Biochemist: The target is bacterial tRNA-specific adenosine deaminase: MNHEYFMNEALIEAKKALAKNEVPIGAVIVREGEIIGRGHNLCETNNDATAHAEIMALRNAGQGLGTWRLNGALIYVTIEPCPMCAGALINSRIETVVYGADEPKFGSAGSQINLLQFPGFNHQVRIIAGIQKEECENLIKGFFKTLRERKKK

The starting minibinder is: GLRMTASDRAQYERIYDSQYERYVRKGGNPDKFAAIFEYFVSIYFDEGEEVDEEDLDIFEEDFRAYLDR

Predicted complex (target, then binder):
Amino acid sequence: MNHEYFMNEALIEAKKALAKNEVPIGAVIVREGEIIGRGHNLCETNNDATAHAEIMALRNAGQGLGTWRLNGALIYVTIEPCPMCAGALINSRIETVVYGADEPKFGSAGSQINLLQFPGFNHQVRIIAGIQKEECENLIKGFFKTLRERKKK
Amino acid sequence: GLRMTASDRAQYERIYDSQYERYVRKGGNPDKFAAIFEYFVSIYFDEGEEVDEEDLDIFEEDFRAYLDR
């Protein structure tokens, strides 16, 4: 599986969020080498605390396939999932999460807590970290640089 | 990793201490705060970027918003 290729597709989704003045987080869902779902952060745009890139991608994939169980699928996301999204990945039966940048404040694939591999749950998600990490971090850095420049006269 | 000069470090120390106290008061895990702060500095400023007092004021506001988000 070419993880860098699909993370680049997640970065394309993240740039769509950036263009909407959202925190630039993007995700794609892949099964059998094909992208079956895409999403990016829309929390501010939709006034919806649940509109994270992962949730939008999961909804997109489910609607396209006519099913909510995504067994065998990988999700590529530009930043480590939060607790809400970790639960959604487990519930949707995602096989593997591939993420770029760590998120120390809220990250639930290891930074704060590892929800994805808790042995008491009915499904565990394989974790691949650090794919295109620098590129993912640079996009977030660019967002904050733009925000700072707008606040400085 | 990000290196801070002694001057930059002193300015960050004020923000660090005030935000640490706030973070813990709101129930944050004190063992995680240093990593959170260092991460945010690393994504907020370029390595070697000149940082003036206005930059630090805006940084403090944005860091607080990040913690609260």

Where do they meet?

Structural biologist: Every structure and effect here is a prediction, with no binding measurements behind it. The binder's second and third helices face a target helix bearing Phe144, Leu147 and the basic Lys141, Lys145, Arg148 and Lys151, and loops around Pro104 and Gln112. Numbers above 69 always belong to the target; the others are the binder's unless I say otherwise.

Biochemist: What does Y23A/Y44R/F45Y do?

Structural biologist: Tyr23 grazes Gln112, Tyr44 lies against Phe144 and Arg148, and loop residue Phe45 also meets Arg148. The design is a poorer predicted binder. Ala23 has no steady partner, Arg44 keeps Phe144 but holds Arg148 only through its backbone, and Tyr45 adds a backbone hydrogen bond to Lys141. Losses elsewhere, including Phe40 against Phe144, may explain the decline.

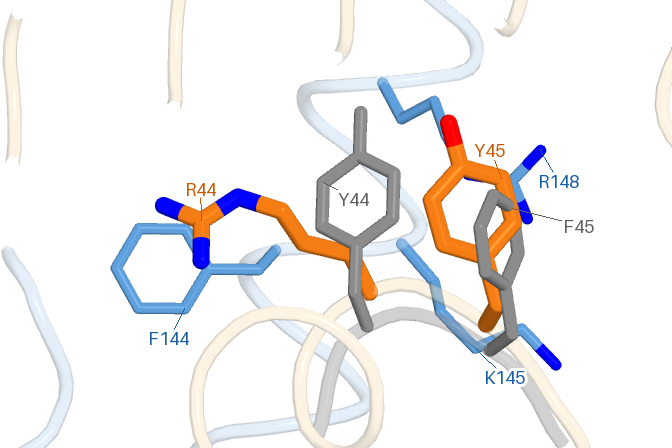
Y44R/F45Y near Phe144 and Arg148, with old side chains gray, new ones orange and target residues blue. Dashes in these pictures mark polar contacts in a single prediction; the text follows the consensus of the predictions, so the two can differ.

Biochemist: And K32V/E54D/Y66E?

Structural biologist: Lys32 hydrogen-bonds to the Ser111 backbone, Glu54 touches Lys152, and Tyr66 hydrogen-bonds to Glu103. The calculation strongly disfavors this design and cannot place it reliably. Glu66 might repel Glu103, and valine cannot donate lysine's hydrogen bond.

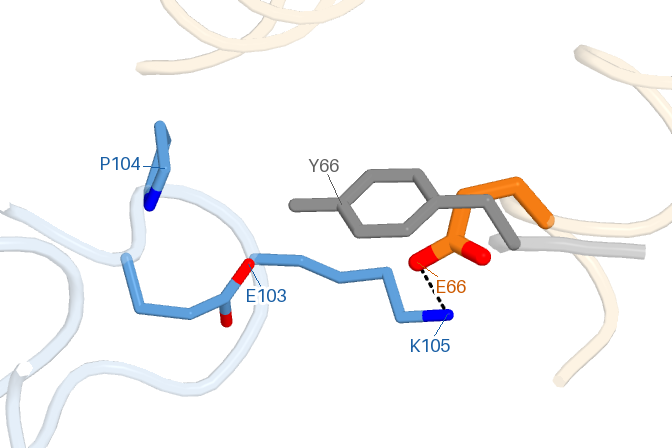
Y66E beside Glu103, Pro104 and Lys105.

Biochemist: What about Y44R/D46R/R69Y?

Structural biologist: Tyr44 contacts Phe144 and Arg148, Asp46 pairs with Lys141 and Lys145, and Arg69 brushes the target's Val23, Lys105 and Phe144. These substitutions are predicted to diminish binding greatly. The pose is uncertain, but new arginines facing a basic helix plausibly cause repulsion.

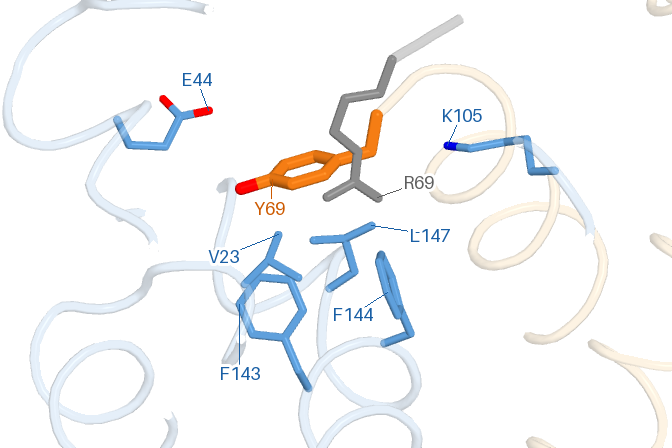
R69Y near the target's Val23, Glu44, Lys105 and Phe144.

Biochemist: How does I36T/F40Y/E54D fare?

Structural biologist: Ile36 rests on Pro104 and Lys105, Phe40 on Phe144, and Glu54 on Lys152. By the model, this design is far less likely to bind. No dependable arrangement emerges, perhaps because hydroxyls are costly to bury at nonpolar contacts.

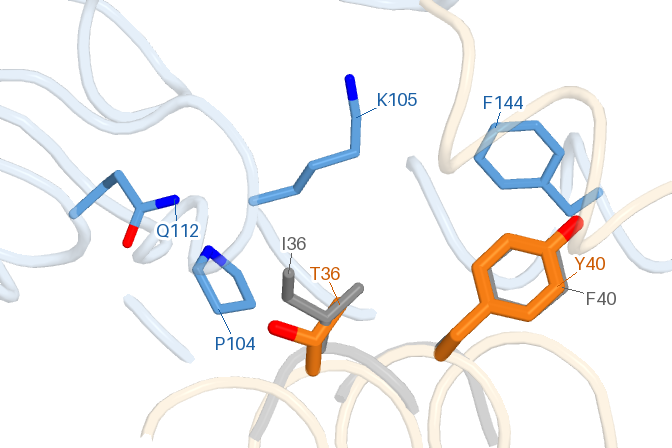
I36T/F40Y with Pro104, Lys105 and Phe144.

Biochemist: And A35E/I43L/D55L?

Structural biologist: In the second helix, Ala35 skims Pro104 and Ile43 meets Ile140 and Phe144; in the third, Asp55 pairs with Lys152. The design is favored by the calculation and becomes the current lead. Glu35 rests against Pro104, Leu43 against Glu137 and Lys141, and Leu55 against Arg148, while Tyr39 gains a hydrogen bond to the Asp102 backbone. Better packing may outweigh the lost salt bridges to Lys152, though no single substitution can be credited.

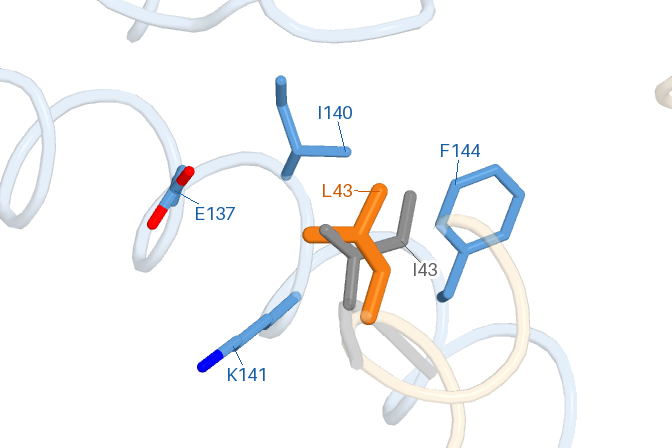
I43L among Glu137, Ile140, Lys141 and Phe144.

Biochemist: What does A6P/Y44V/E50N do to that lead?

Structural biologist: Ala6 and Glu50 have no steady target partners; Tyr44 touches Phe144 and Arg148. The combination is predicted to be deleterious. Val44 keeps Phe144 and its backbone bond to Arg148 but no longer leans on that arginine, and Tyr39 loses its bond to Asp102. Pro6 and Asn50 stay off the interface, though they could affect the binder's fold.

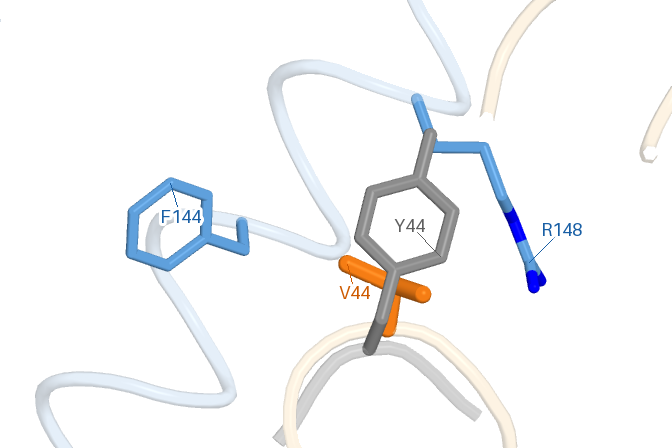
Y44V beside Phe144 and Arg148.

Biochemist: And Y44E/E54Q/L55Y?

Structural biologist: Tyr44 and Leu55 both lie against Arg148, and Glu54 hydrogen-bonds to the Lys153 backbone. This is a much poorer predicted binder. Gln54 switches to the Lys152 backbone and Tyr55 adds hydrogen bonds to Glu149 and Lys152, but Glu44 retains only its backbone bond. Exposed hydrogen bonds may not repay the lost packing with Phe144 and Arg148.

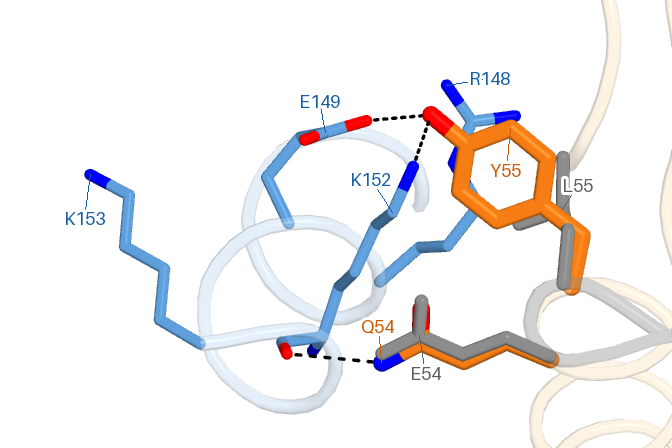
L55Y/E54Q with Arg148, Glu149, Lys152 and Lys153.

Biochemist: What about I36S/I58F/E61A?

Structural biologist: Ile36 covers Pro104 and Lys105, Ile58 sits among Arg148, Lys151 and Lys152, and Glu61 pairs with Lys151. Predicted binding diminishes sharply, leaving no trustworthy pose. Serine offers less nonpolar surface, alanine cannot form the salt bridge, and phenylalanine may crowd its neighbors.

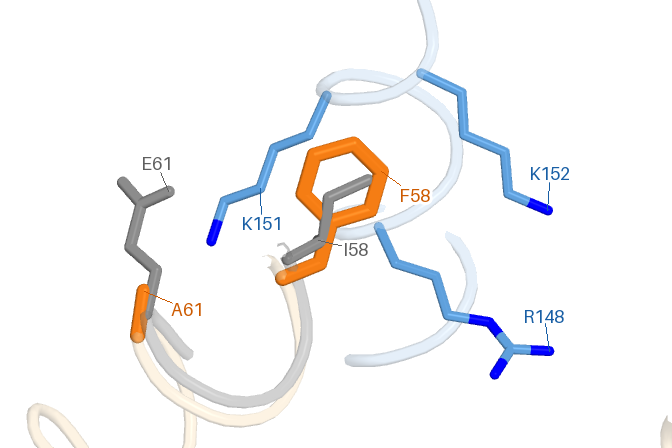
I58F/E61A near Arg148, Lys151 and Lys152.

Biochemist: And R14A/Y44V/D62L?

Structural biologist: Arg14 is off the interface, Tyr44 meets Phe144 and Arg148, and Asp62 touches Leu147 while pairing with Lys151. The set is predicted to boost binding, so all three join the current lead. Leu62 lies against Leu147, Arg148 and Lys151, Val44 contacts Arg148, Ala14 has no partner, and Leu43 gains Phe144. Leucine probably suits Leu147 and the hydrocarbon stems of the basic residues. Y44V also appeared in a disfavored design, so its own contribution is unclear.

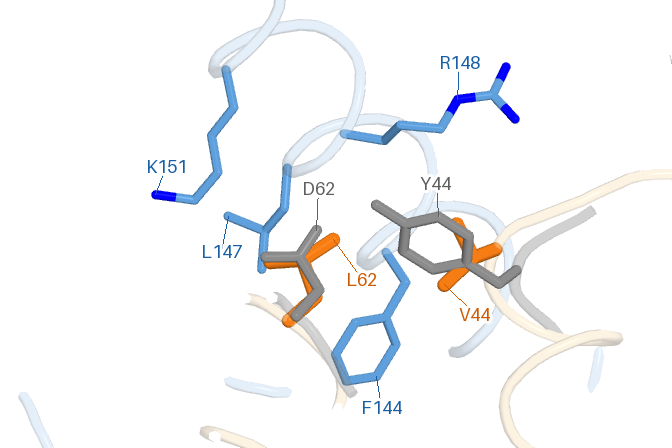
D62L/Y44V with Phe144, Leu147, Arg148 and Lys151.

Biochemist: How does K32S/S42D/L62Q compare?

Structural biologist: Lys32 engages Ser111 and Gln112, Ser42 grazes Lys141, and Leu62 covers the Leu147 patch. The design is heavily disfavored by the calculation, and its placement is unresolved. Serine may be too short to reach Ser111, and glutamine too polar for the patch.

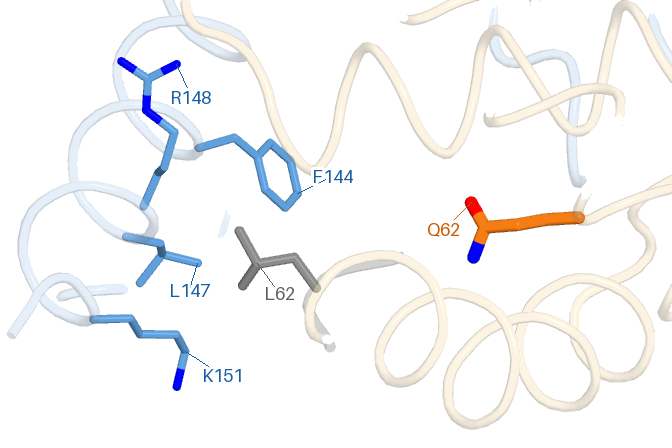
L62Q laid onto the earlier design's pose, near Leu147, Arg148 and Lys151.

Biochemist: And L55I/Y66F/L67F, all in the third helix?

Structural biologist: Leu55 contacts Arg148 and Lys152, Tyr66 bonds to Glu103 and Lys105, and Leu67 brushes Lys105. The model makes binding much less likely. Ile55 hardly reaches Arg148, Phe67 meets Lys105, and Phe66 shifts to the target's Val23, Phe143, Phe144 and Leu147. That suggests the tyrosine hydroxyl helps hold this end beside Glu103.

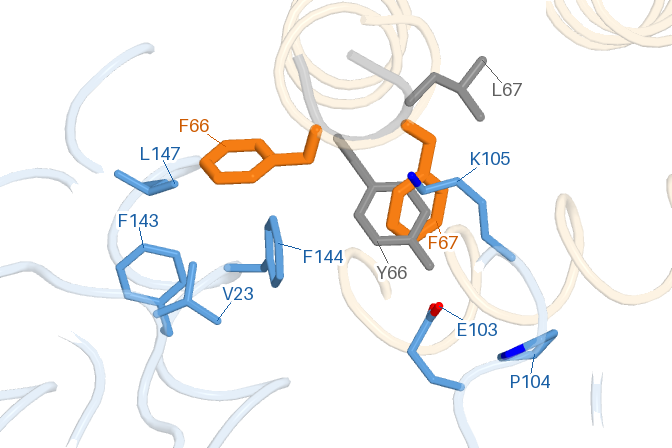
Y66F/L67F near the target's Val23, Glu103, Lys105 and Phe144.

Biochemist: What about F40M/V44Q/L62Q?

Structural biologist: Phe40 meets Phe144, Val44 meets Arg148, and Leu62 spans Leu147, Arg148 and Lys151. The result is a poorer predicted binder. Met40 still reaches Phe144, but Gln44 keeps only its backbone bond and Gln62 makes glancing contacts. Thinner nonpolar packing is the likely cost.

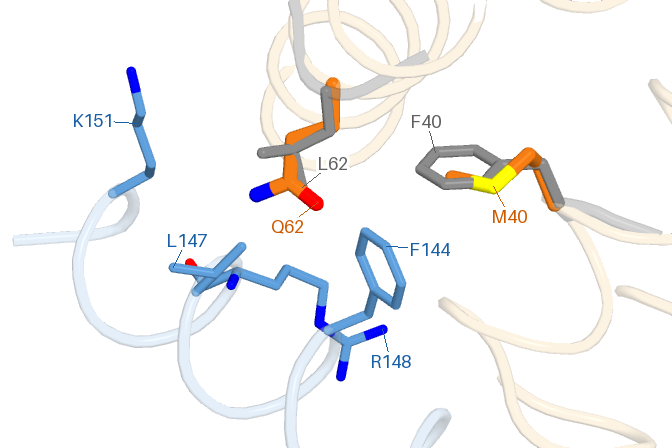
L62Q/F40M with Phe144, Leu147, Arg148 and Lys151.

Biochemist: And the loop substitutions N29E/F45Y/R69S?

Structural biologist: Asn29 skims Gln112, Phe45 rests on Arg148, and Arg69 pairs with the target's Glu44. Together they are predicted to be highly deleterious. Losing that salt bridge could contribute, but without a reliable pose the cause stays open.

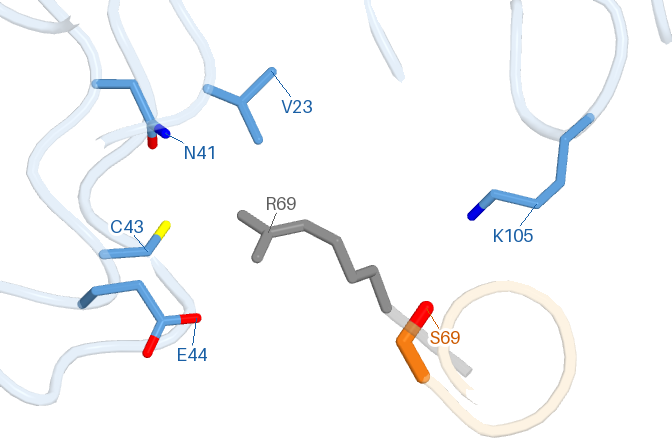
R69S laid onto the earlier design's pose, near the target's Val23, Glu44 and Lys105.

Biochemist: How about Y39F/L43M/E49R?

Structural biologist: Tyr39 lies on Pro104, Leu43 touches Ile140, Lys141 and Phe144, and Glu49 pairs with Arg148. The calculation strongly disfavors the design and yields no convincing complex. The charge reversal facing Arg148 is a plausible culprit, though it is not isolated.

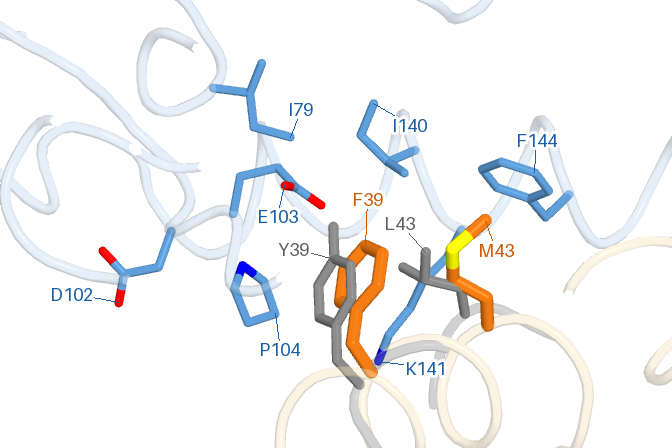
L43M/Y39F laid onto the earlier design's pose, near Pro104, Ile140, Lys141 and Phe144.

Biochemist: And N29L/E54K/L67M?

Structural biologist: Asn29 and Leu67 lightly touch Gln112 and Lys105, respectively, while Glu54 bonds to the Lys153 backbone. This design is far less likely to bind, by the model. Its contacts are uncertain, but Lys54 may be repelled by the target's lysine-rich tail.

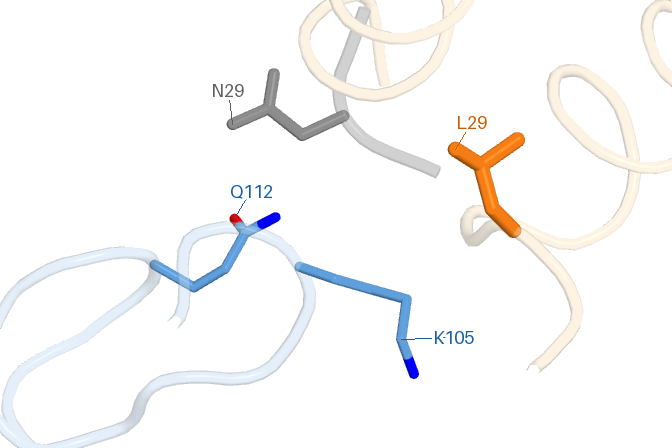
N29L laid onto the earlier design's pose, near Lys105 and Gln112.

Biochemist: What does K32R/Y39Q/E49S do?

Structural biologist: Lys32 engages Ser111 and Gln112, Tyr39 covers Pro104, and Glu49 pairs with Arg148. Binding is predicted to diminish steeply, with no settled pose. Removing both an aromatic ring against proline and a salt bridge could loosen separate parts of the interface.

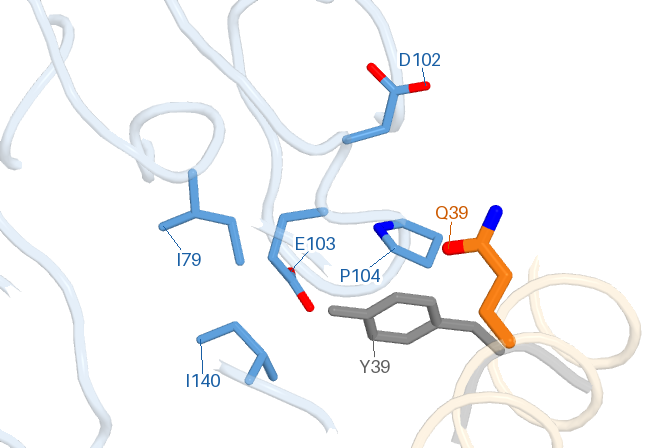
Y39Q laid onto the earlier design's pose, near Asp102, Glu103 and Pro104.

Biochemist: And L43V/V44Y/L62I?

Structural biologist: Leu43 touches Ile140, Lys141 and Phe144, Val44 touches Arg148, and Leu62 spans Leu147, Arg148 and Lys151. The design is a far poorer predicted binder. Tyr44 keeps Arg148, but Val43 loses Lys141, Ile62 trades Arg148 for Phe144, and Phe45 leaves Arg148. Branching near the backbone may fit badly at 43 and 62, although these modest shifts hardly explain so large a drop.

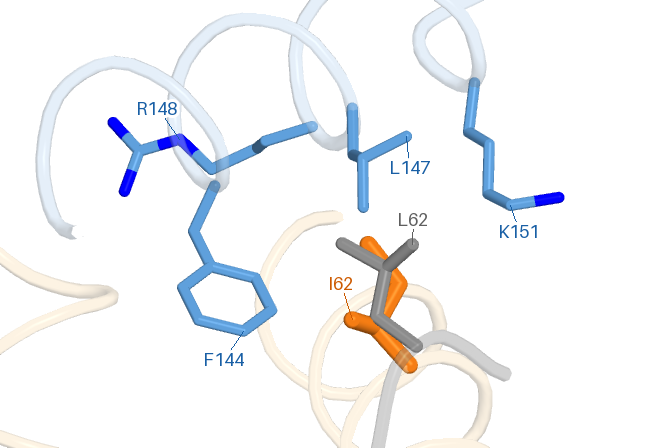
L62I among Phe144, Leu147, Arg148 and Lys151.

Biochemist: What about K32H/Y39S/L55I?

Structural biologist: Lys32 reaches Ser111 and Gln112, Tyr39 meets Pro104, and Leu55 contacts Arg148 and Lys152. The predicted effect is severely deleterious, and the binder cannot be positioned with confidence. Shorter side chains at 32 and 39 may fail to reach the target's loops.

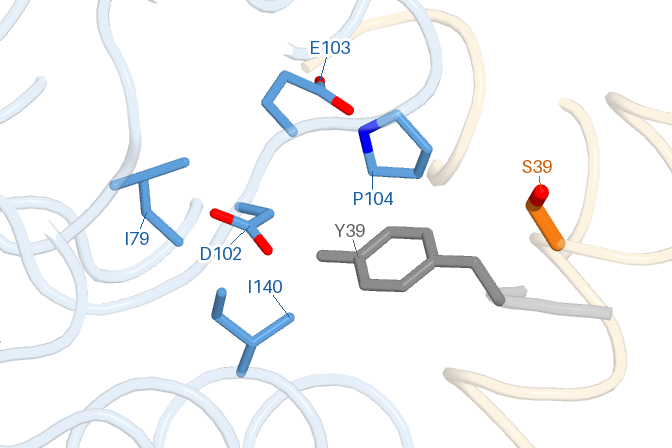
Y39S near Ile79, Asp102, Pro104 and Ile140.

Biochemist: Which design comes out best overall?

Structural biologist: The one combining A35E/I43L/D55L with R14A/Y44V/D62L, a far better predicted binder than the start, with a confidently modelled interface: GLRMTASDRAQYEAIYDSQYERYVRKGGNPDKFAEIFEYFVSLVFDEGEEVDEELLDIFEELFRAYLDR

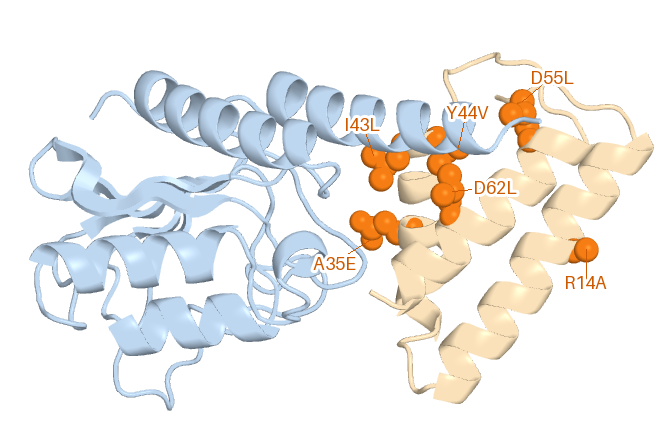
The whole final complex, with the target pale blue, the binder pale orange and side chains that differ from the start as orange spheres.

Biochemist: So what does this target want from a binder?

Structural biologist: Substitutions came in groups, so individual preferences are inferences. The predictions favor nonpolar side chains along the target's basic helix: Phe40 and Leu43 around Phe144, and Val44, Phe45, Leu55, Ile58 and Leu62 around Arg148, with Leu62 also covering Leu147. Acids border that patch, with Asp46 facing Lys145, Glu49 facing Arg148, Glu61 facing Lys151 and Glu54 at the tail.

At the target's loops, they favor Ile36 and aromatic Tyr39 against Pro104, Lys32 reaching Ser111, the Tyr66 hydroxyl at Glu103, and Arg69 paired with the target's Glu44. They disfavor designs that turn the bordering acids positive, make positions 36, 39 or 62 smaller or more polar, or replace the leucines at 43, 55 and 62 with valine or isoleucine.